The target is the transcriptional regulator MraZ from Chloroflexota.

Target sequence: MFVGRTEHVLDSKGRLTIPSRYRTALAPGGMVTRGMGDYLIVLPLSEWQGLAERLQDKPMLTDLAIGELRRWLYAEAADVELDTQGRFILPPDLRAFASITDSVTVAGVGTHLELWAPTLWQDRRAHLMQDNEMTSLFRALSI

Starting minibinder sequence: MSEEEREERIERAAEVVREQARRAREGGVSGDEEPGLVSFAFSLSWELKIAGLAGYSKDILKEALRRIIRAQ

Predicted complex (target, then binder):
Amino acid sequence: MFVGRTEHVLDSKGRLTIPSRYRTALAPGGMVTRGMGDYLIVLPLSEWQGLAERLQDKPMLTDLAIGELRRWLYAEAADVELDTQGRFILPPDLRAFASITDSVTVAGVGTHLELWAPTLWQDRRAHLMQDNEMTSLFRALSI
Amino acid sequence: MSEEEREERIERAAEVVREQARRAREGGVSGDEEPGLVSFAFSLSWELKIAGLAGYSKDILKEALRRIIRAQ
């Protein structure tokens, strides 16, 4: 389960070190691609496969939105292959998309990771936490 | 949007919320602390969009949440 937040610095080759608690899930491999905002997602292969199935075979429901979402996620996706130190190269074009330069916030969001420029993460979290009604409703779900 | 369409979106959002809450509980995620709450909120946002609820409003999500909470 992916939960919590850590801060990392990319090395000189643009490699991101994955927190050790996530390496078992990512050891078989994963995919990194654009998120649905100014951030990236890293999915274990099992989650990537499940995503493909969920987006596949929506017959007369081949909604332009679903098609655009599939194109958005797949066209820029890159393999995540961890080296022996739990690192992978974060592709430069994906870094540019997410405004990532040298520092990365790695956030666990249940089934996968999100990679954020730290200031954008701080802004997005602050925006969520400022909605007192929404946060109260989430807490009331008995999670 | 019609009342019928709004109702359908609320019910679909509620289905997604119920499943994500179940997964969070099974995965040991606690919404009592900010890291768990943030993780849940962002995971839910992802799942709503994947379910084809792109463009849902905060009001629809809040109503879906209220219904689930009242039923607990």

All structures and outcomes here come from computational predictions of the interface, and none has been checked by experiment.

## Variant 1: position 65

The starting design serves as the reference until a variant improves on it. The mutation p.Leu65Ile alters a residue in binder helix 3 that rests against target Leu137, Phe138 and Leu141. Affinity is expected to stay about the same, so the reference stands. Isoleucine reaches the same residues, suggesting that this hydrophobic patch accepts either shape, although binder Gln72 loses its backbone hydrogen bond to target Ala140.

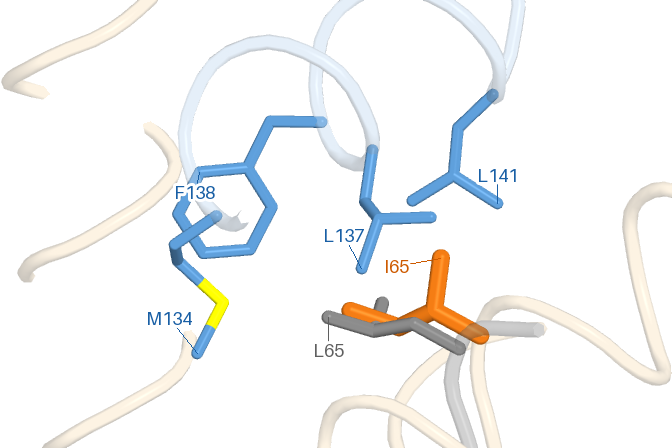
Close-up of p.Leu65Ile near target Leu137, Phe138 and Leu141, with the old side chain gray, the new one orange and target residues blue. Here and below, any dashes link polar atoms that lie close in one sampled model; the text follows the consensus of the predictions, so the two can differ.

## Variant 2: positions 50 and 58

This variant combines p.Ile50Leu in helix 2 with p.Lys58Met in helix 3. Binder Ile50 lies against target Arg54, while Lys58 forms a salt bridge with target Asp131 and touches Met134. Predicted affinity hardly moves, and neither mutation is kept. Leu50 contacts target Leu51 instead, Met58 retains only Met134, and binder Ser43 gains a hydrogen bond to the target's Val109 backbone. The salt bridge may be dispensable, or the gains may offset its loss.

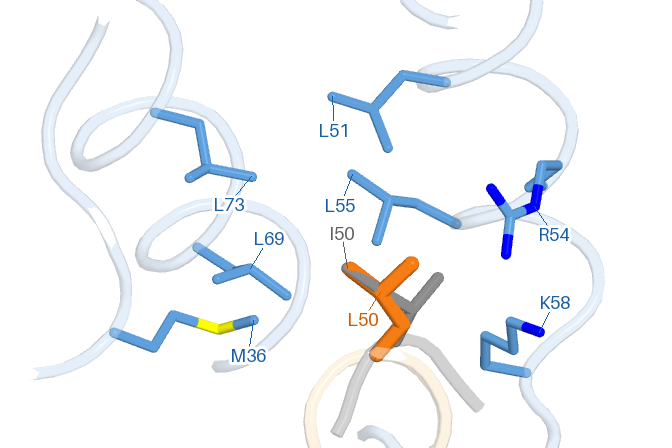
Close-up of p.Ile50Leu with target Leu51, Arg54 and Leu55.

## Variant 3: position 46

In helix 2, p.Trp46Val replaces a large ring nestled among target Met36, Ile41, Leu51 and His112. The mutation is expected to reduce affinity sharply and is dropped. The binder can no longer be placed reliably, probably because valine is too small to span this pocket.

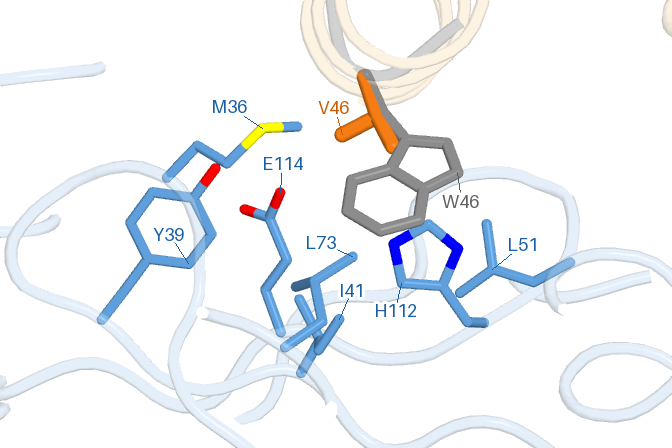
The p.Trp46Val variant overlaid on the reference pose, with target Met36, Ile41, Leu51 and His112.

## Variant 4: positions 29 and 47

Here p.Val29Pro changes a loop residue touching target Met1 and Val3, and p.Glu47Lys changes the helix 2 partner of target Arg54 in a salt bridge. A large loss of affinity is predicted, so the reference holds. No dependable binding mode emerges. Lysine could repel the arginine and proline could distort the loop, but their effects cannot be separated.

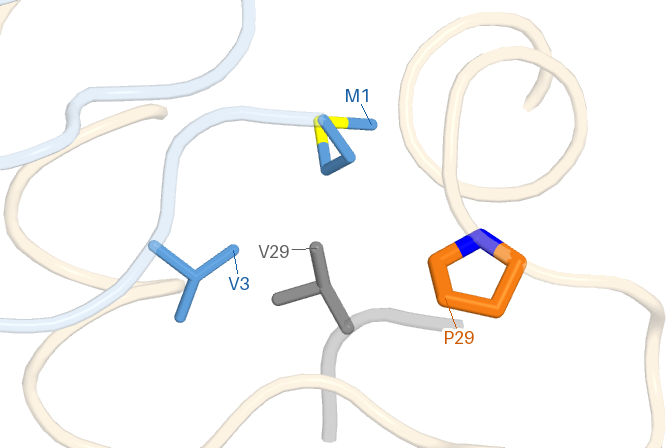
Close-up of p.Val29Pro overlaid on the reference pose, beside target Met1 and Val3.

## Variant 5: position 47

The single mutation p.Glu47Val removes the charge that pairs with target Arg54. It is expected to reduce affinity greatly and is set aside. The binder's placement is again uncertain. Trouble here evidently needs no charge reversal: losing the salt bridge may be enough, though valine's poor fit to helices could contribute.

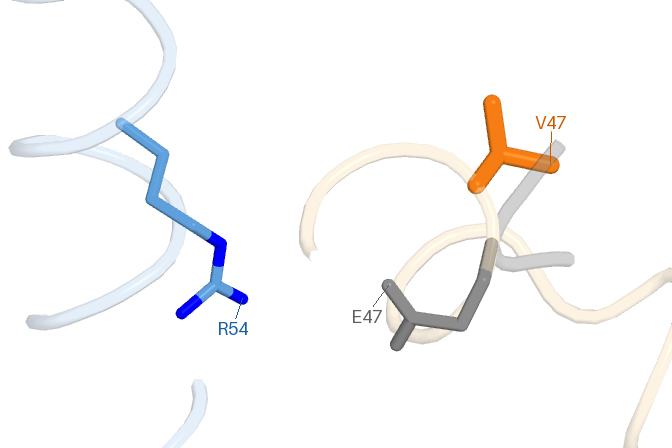
Close-up of p.Glu47Val with target Arg54.

## Variant 6: positions 31 and 41

The mutation p.Gly31Asp falls in a loop that just grazes target Arg139 and Ile143. It comes with p.Ala41Gln in helix 2, where alanine sits against target Leu128 and Phe138. Together they are expected to reduce affinity severely, and both are discarded. The model yields no trustworthy complex. Glutamine may be too long and polar for the alanine's niche, but the aspartate could also be responsible.

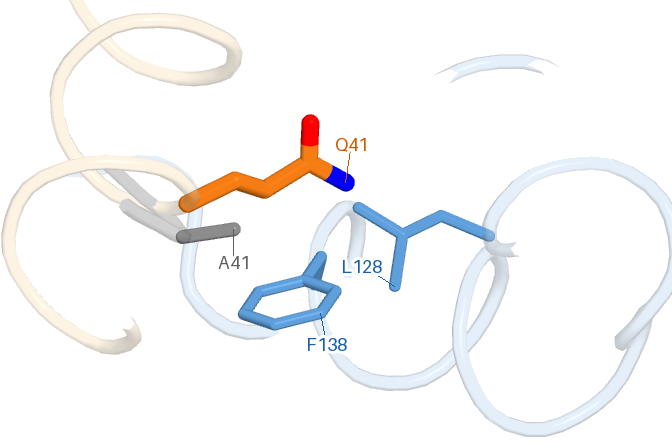
Close-up of p.Ala41Gln with target Leu128 and Phe138.

## Variant 7: positions 47 and 72

This variant pairs p.Glu47His, at the salt bridge to target Arg54, with p.Gln72Val at the binder's C-terminus. Gln72 touches target Leu141 and hydrogen-bonds to the Ala140 backbone. Predicted affinity falls steeply, leaving the reference in place. With the docking unresolved, the missing negative charge is a plausible cause, since all three replacements of Glu47 lack it. The part played by Val72 is unknown.

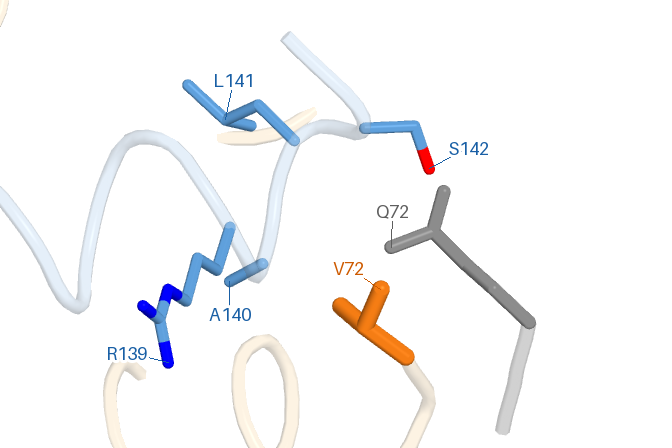
Close-up of p.Gln72Val with target Ala140, Leu141 and Ser142.

## Variant 8: position 39

The mutation p.Ser39Leu replaces a helix 2 serine that touches target Val3 and hydrogen-bonds to the backbone of Phe2 and Gly108. Much weaker binding is expected, and serine stays. The prediction does not settle on an arrangement. Leucine has no hydroxyl to offer and is probably too bulky so close to the target's main chain.

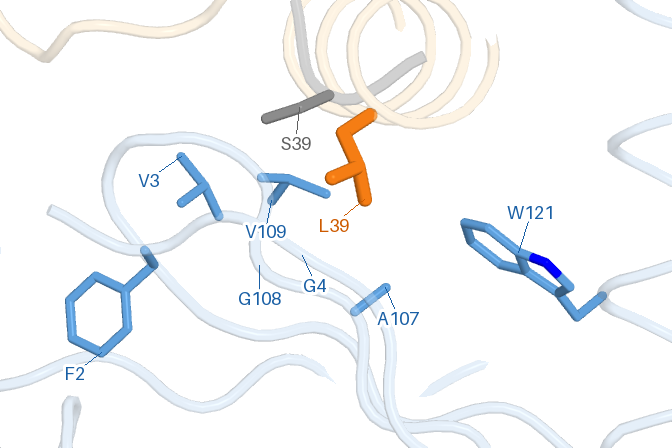
Close-up of p.Ser39Leu with target Phe2, Val3, Gly4 and Gly108.

## Variant 9: positions 40 and 62

With p.Phe40Arg, helix 2 changes where it meets target Phe138, Leu141 and Ile143. The accompanying p.Lys62Glu alters a helix 3 lysine that forms salt bridges with target Asp131 and Glu133 and lies along Met134 and Leu137. The pair is expected to reduce affinity drastically and is not retained. No reliable complex is obtained. Either mutation could explain this, as one puts a charge in a hydrophobic patch and the other sets an acid beside two acids.

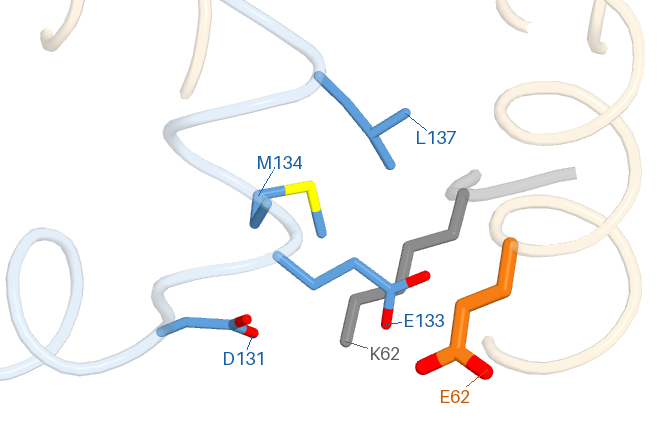
Close-up of p.Lys62Glu overlaid on the reference pose, with target Asp131, Glu133, Met134 and Leu137.

## Variant 10: positions 21 and 25

Both p.Ala21Leu and p.Arg25Leu lie in helix 1. Binder Ala21 only brushes target Ile143, whereas Arg25 leans on it and hydrogen-bonds to the Leu141 backbone. The expected effect is a large reduction in affinity, so neither is adopted. The binder's position becomes doubtful, perhaps through crowding at 21, the lost hydrogen bond at 25, or both.

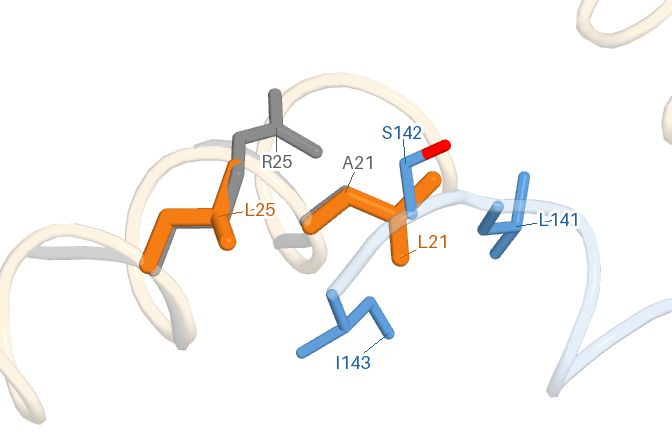
Close-up of p.Ala21Leu and p.Arg25Leu overlaid on the reference pose, with target Leu141, Ser142 and Ile143.

## Variant 11: positions 40 and 72

This variant carries p.Phe40Val, at the ring contacting target Phe138, Leu141 and Ile143, and p.Gln72Leu, at the glutamine contacting target Ala140 and Leu141. Affinity is predicted to drop heavily, and the reference is unchanged. The modelled complex is too uncertain to interpret. Valine is hydrophobic but may leave a gap where the ring sits; an effect of Leu72 cannot be excluded.

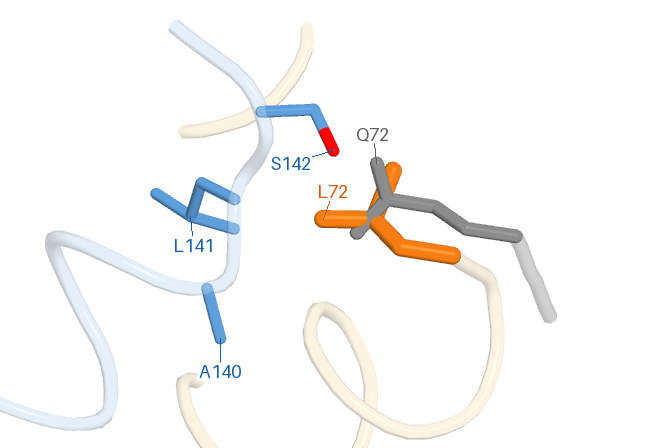
Close-up of p.Gln72Leu overlaid on the reference pose, with target Ala140, Leu141 and Ser142.

## Variant 12: positions 11 and 45

The mutations p.Glu11Arg in helix 1 and p.Ser45Glu in helix 2 replace residues with no consistent target contact. The combination is expected to enhance affinity and becomes the reference. Glu45 forms a salt bridge with target Arg124, and binder Ser39 gains a hydrogen bond to the target's Gly4 backbone. Arg11 still makes no stable contact. The new charge pair is a plausible explanation, particularly as binder Lys49 lies near Arg124 in the starting design, but neither mutation is tested alone.

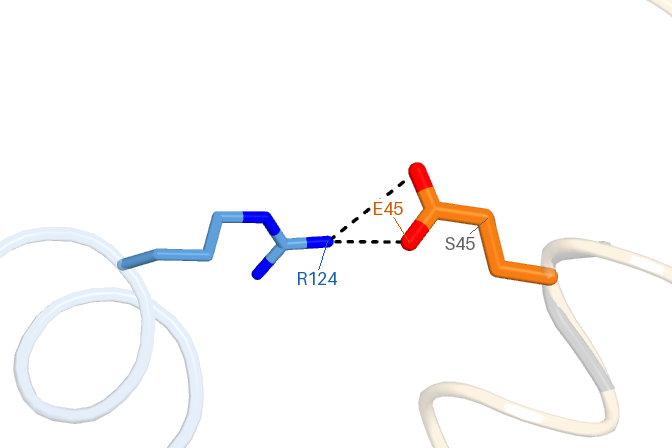
Close-up of p.Ser45Glu with target Arg124.

## Variant 13: position 46

The mutation p.Trp46His puts a smaller, more polar ring in the pocket of target Met36, Ile41, Leu51 and His112. This is expected to reduce affinity, so tryptophan remains. Histidine keeps only the His112 contact, and binder Ile50 loses touch with target Arg54. Binder Arg23 now reaches target Glu47 and Thr111, but also approaches the like-charged Arg54. As with valine, the pocket appears underfilled.

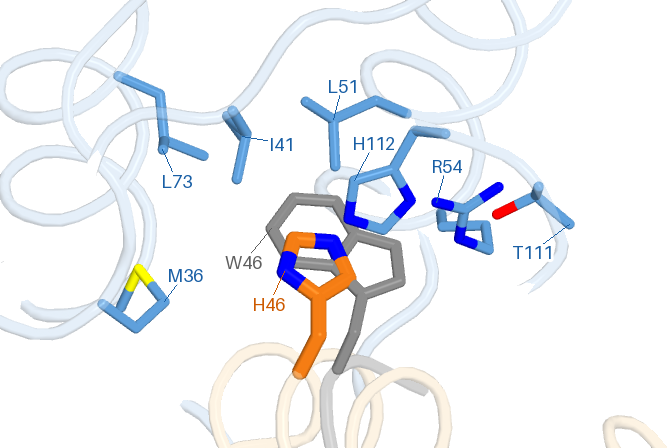
Close-up of p.Trp46His with target Met36, Ile41, Leu51 and His112.

## Variant 14: position 52

In the loop after helix 2, p.Gly52Ser changes a residue in marginal contact with target Met60 and Ile66. A major reduction in affinity is expected, and glycine is retained. The binder has no well-defined placement, which such faint contacts do not explain. The loop may need a backbone conformation that favors glycine.

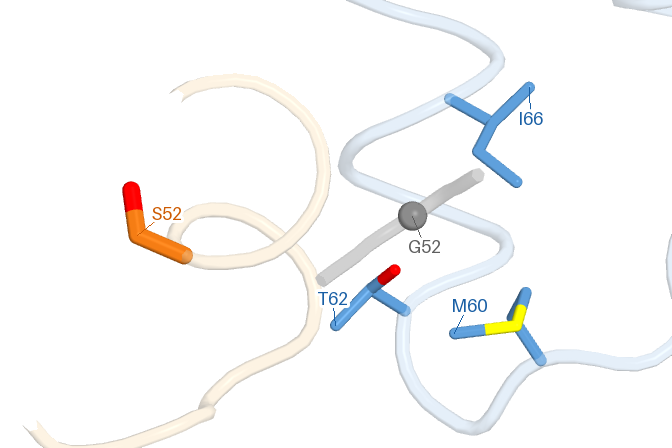
Close-up of p.Gly52Ser overlaid on the reference pose, with target Met60, Thr62 and Ile66.

## Variant 15: position 49

The mutation p.Lys49Met replaces a helix 2 lysine that lies against target Met36 and hydrogen-bonds to its backbone. No real change in affinity is expected, and the reference stays. Methionine touches target Met36 and Leu69, while the hydrogen bond disappears along with binder Trp46's contact with Met36. Gains and losses seem to balance.

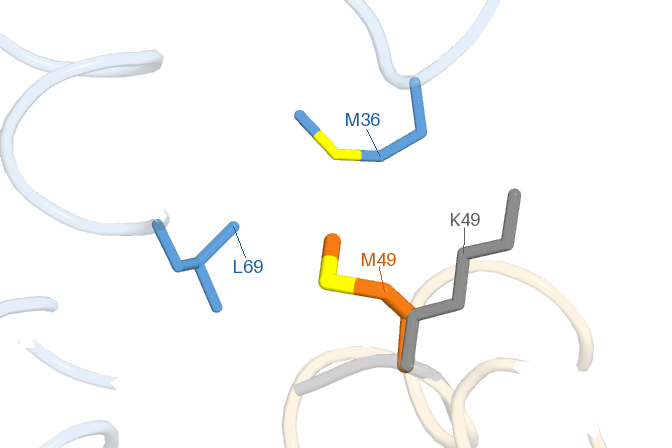
Close-up of p.Lys49Met with target Met36 and Leu69.

## Variant 16: position 31

In the current reference, the loop glycine changed by p.Gly31Leu makes a backbone-to-backbone hydrogen bond with target Ile143. The mutation is expected to enhance affinity and is carried forward in a new reference. Leucine settles against target Leu141 and Ile143, probably extending the hydrophobic cover over the target's tail. Binder Leu37 and Ile50 pick up target Met129 and Leu55 respectively, and binder Gln72 hydrogen-bonds to the target's Ser142 backbone. Binder Val29 gives up target Met1, and binder Phe40 gives up target Ile143.

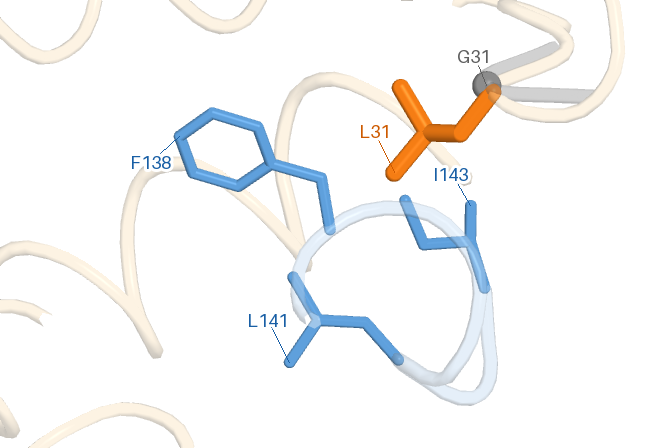
Close-up of p.Gly31Leu with target Phe138, Leu141 and Ile143.

## Variant 17: position 66

In helix 3, p.Arg66Tyr replaces an arginine that forms a salt bridge with target Glu133. Predicted affinity is essentially unchanged, so the mutation is not kept. Tyrosine hydrogen-bonds to Glu133 and rests on target Leu137, which may compensate for the lost charge. Binder Val29 regains target Met1, and binder Val38 reaches target Leu128.

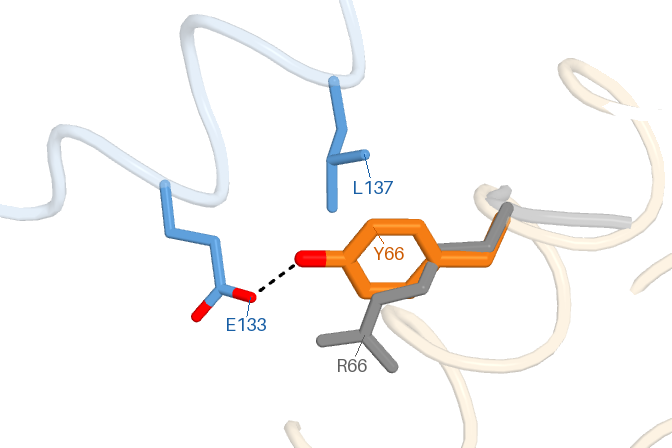
Close-up of p.Arg66Tyr with target Glu133 and Leu137.

## Variant 18: position 40

The mutation p.Phe40Met exchanges the helix 2 ring against target Phe138 and Leu141 for a flexible chain. On its own it is expected to reduce affinity greatly, and the reference holds. No credible binding geometry is found. Together with the arginine and valine variants, this suggests that the site needs phenylalanine's flat, rigid bulk as well as its hydrophobicity.

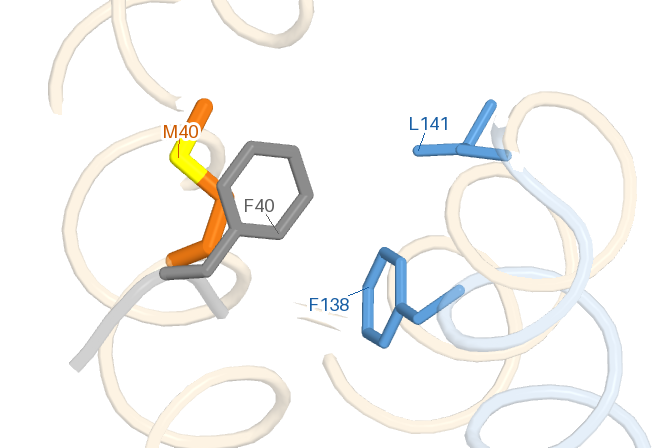
Close-up of p.Phe40Met overlaid on the reference pose, with target Phe138 and Leu141.

## The resulting design

The best design is variant 16, carrying p.Glu11Arg, p.Gly31Leu and p.Ser45Glu. Its interface is confidently modelled, and it is expected to bind far more strongly than the starting design.

Final sequence: MSEEEREERIRRAAEVVREQARRAREGGVSLDEEPGLVSFAFSLEWELKIAGLAGYSKDILKEALRRIIRAQ

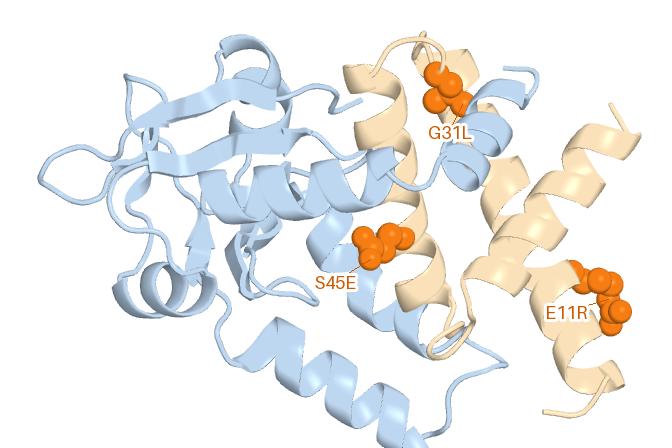
The whole final complex, with the target pale blue, the binder pale orange and side chains that differ from the start as orange spheres.

## What MraZ wants from a binder

The predictions favor an interface centered on binder helix 2, with tryptophan at 46 filling the pocket around target Met36, Ile41 and His112, and phenylalanine at 40 against target Phe138 and Leu141. The target's hydrophobic C-terminal stretch also suits leucine at binder position 31 and either leucine or isoleucine at 65.

Among polar residues, they favor a small hydrogen-bonding serine at binder position 39, glutamate at 47 facing target Arg54 and, less certainly, glutamate at 45 facing target Arg124. Binder positions 49, 50, 58 and 66 tolerate the substitutions tried, without predicted gain.

The models argue against shrinking either aromatic anchor, enlarging Ser39, removing the charge of Glu47 or replacing Gly52 in the binder. Keeping its Ala41 small and Lys62 positive also looks prudent, although that evidence comes only from paired mutations.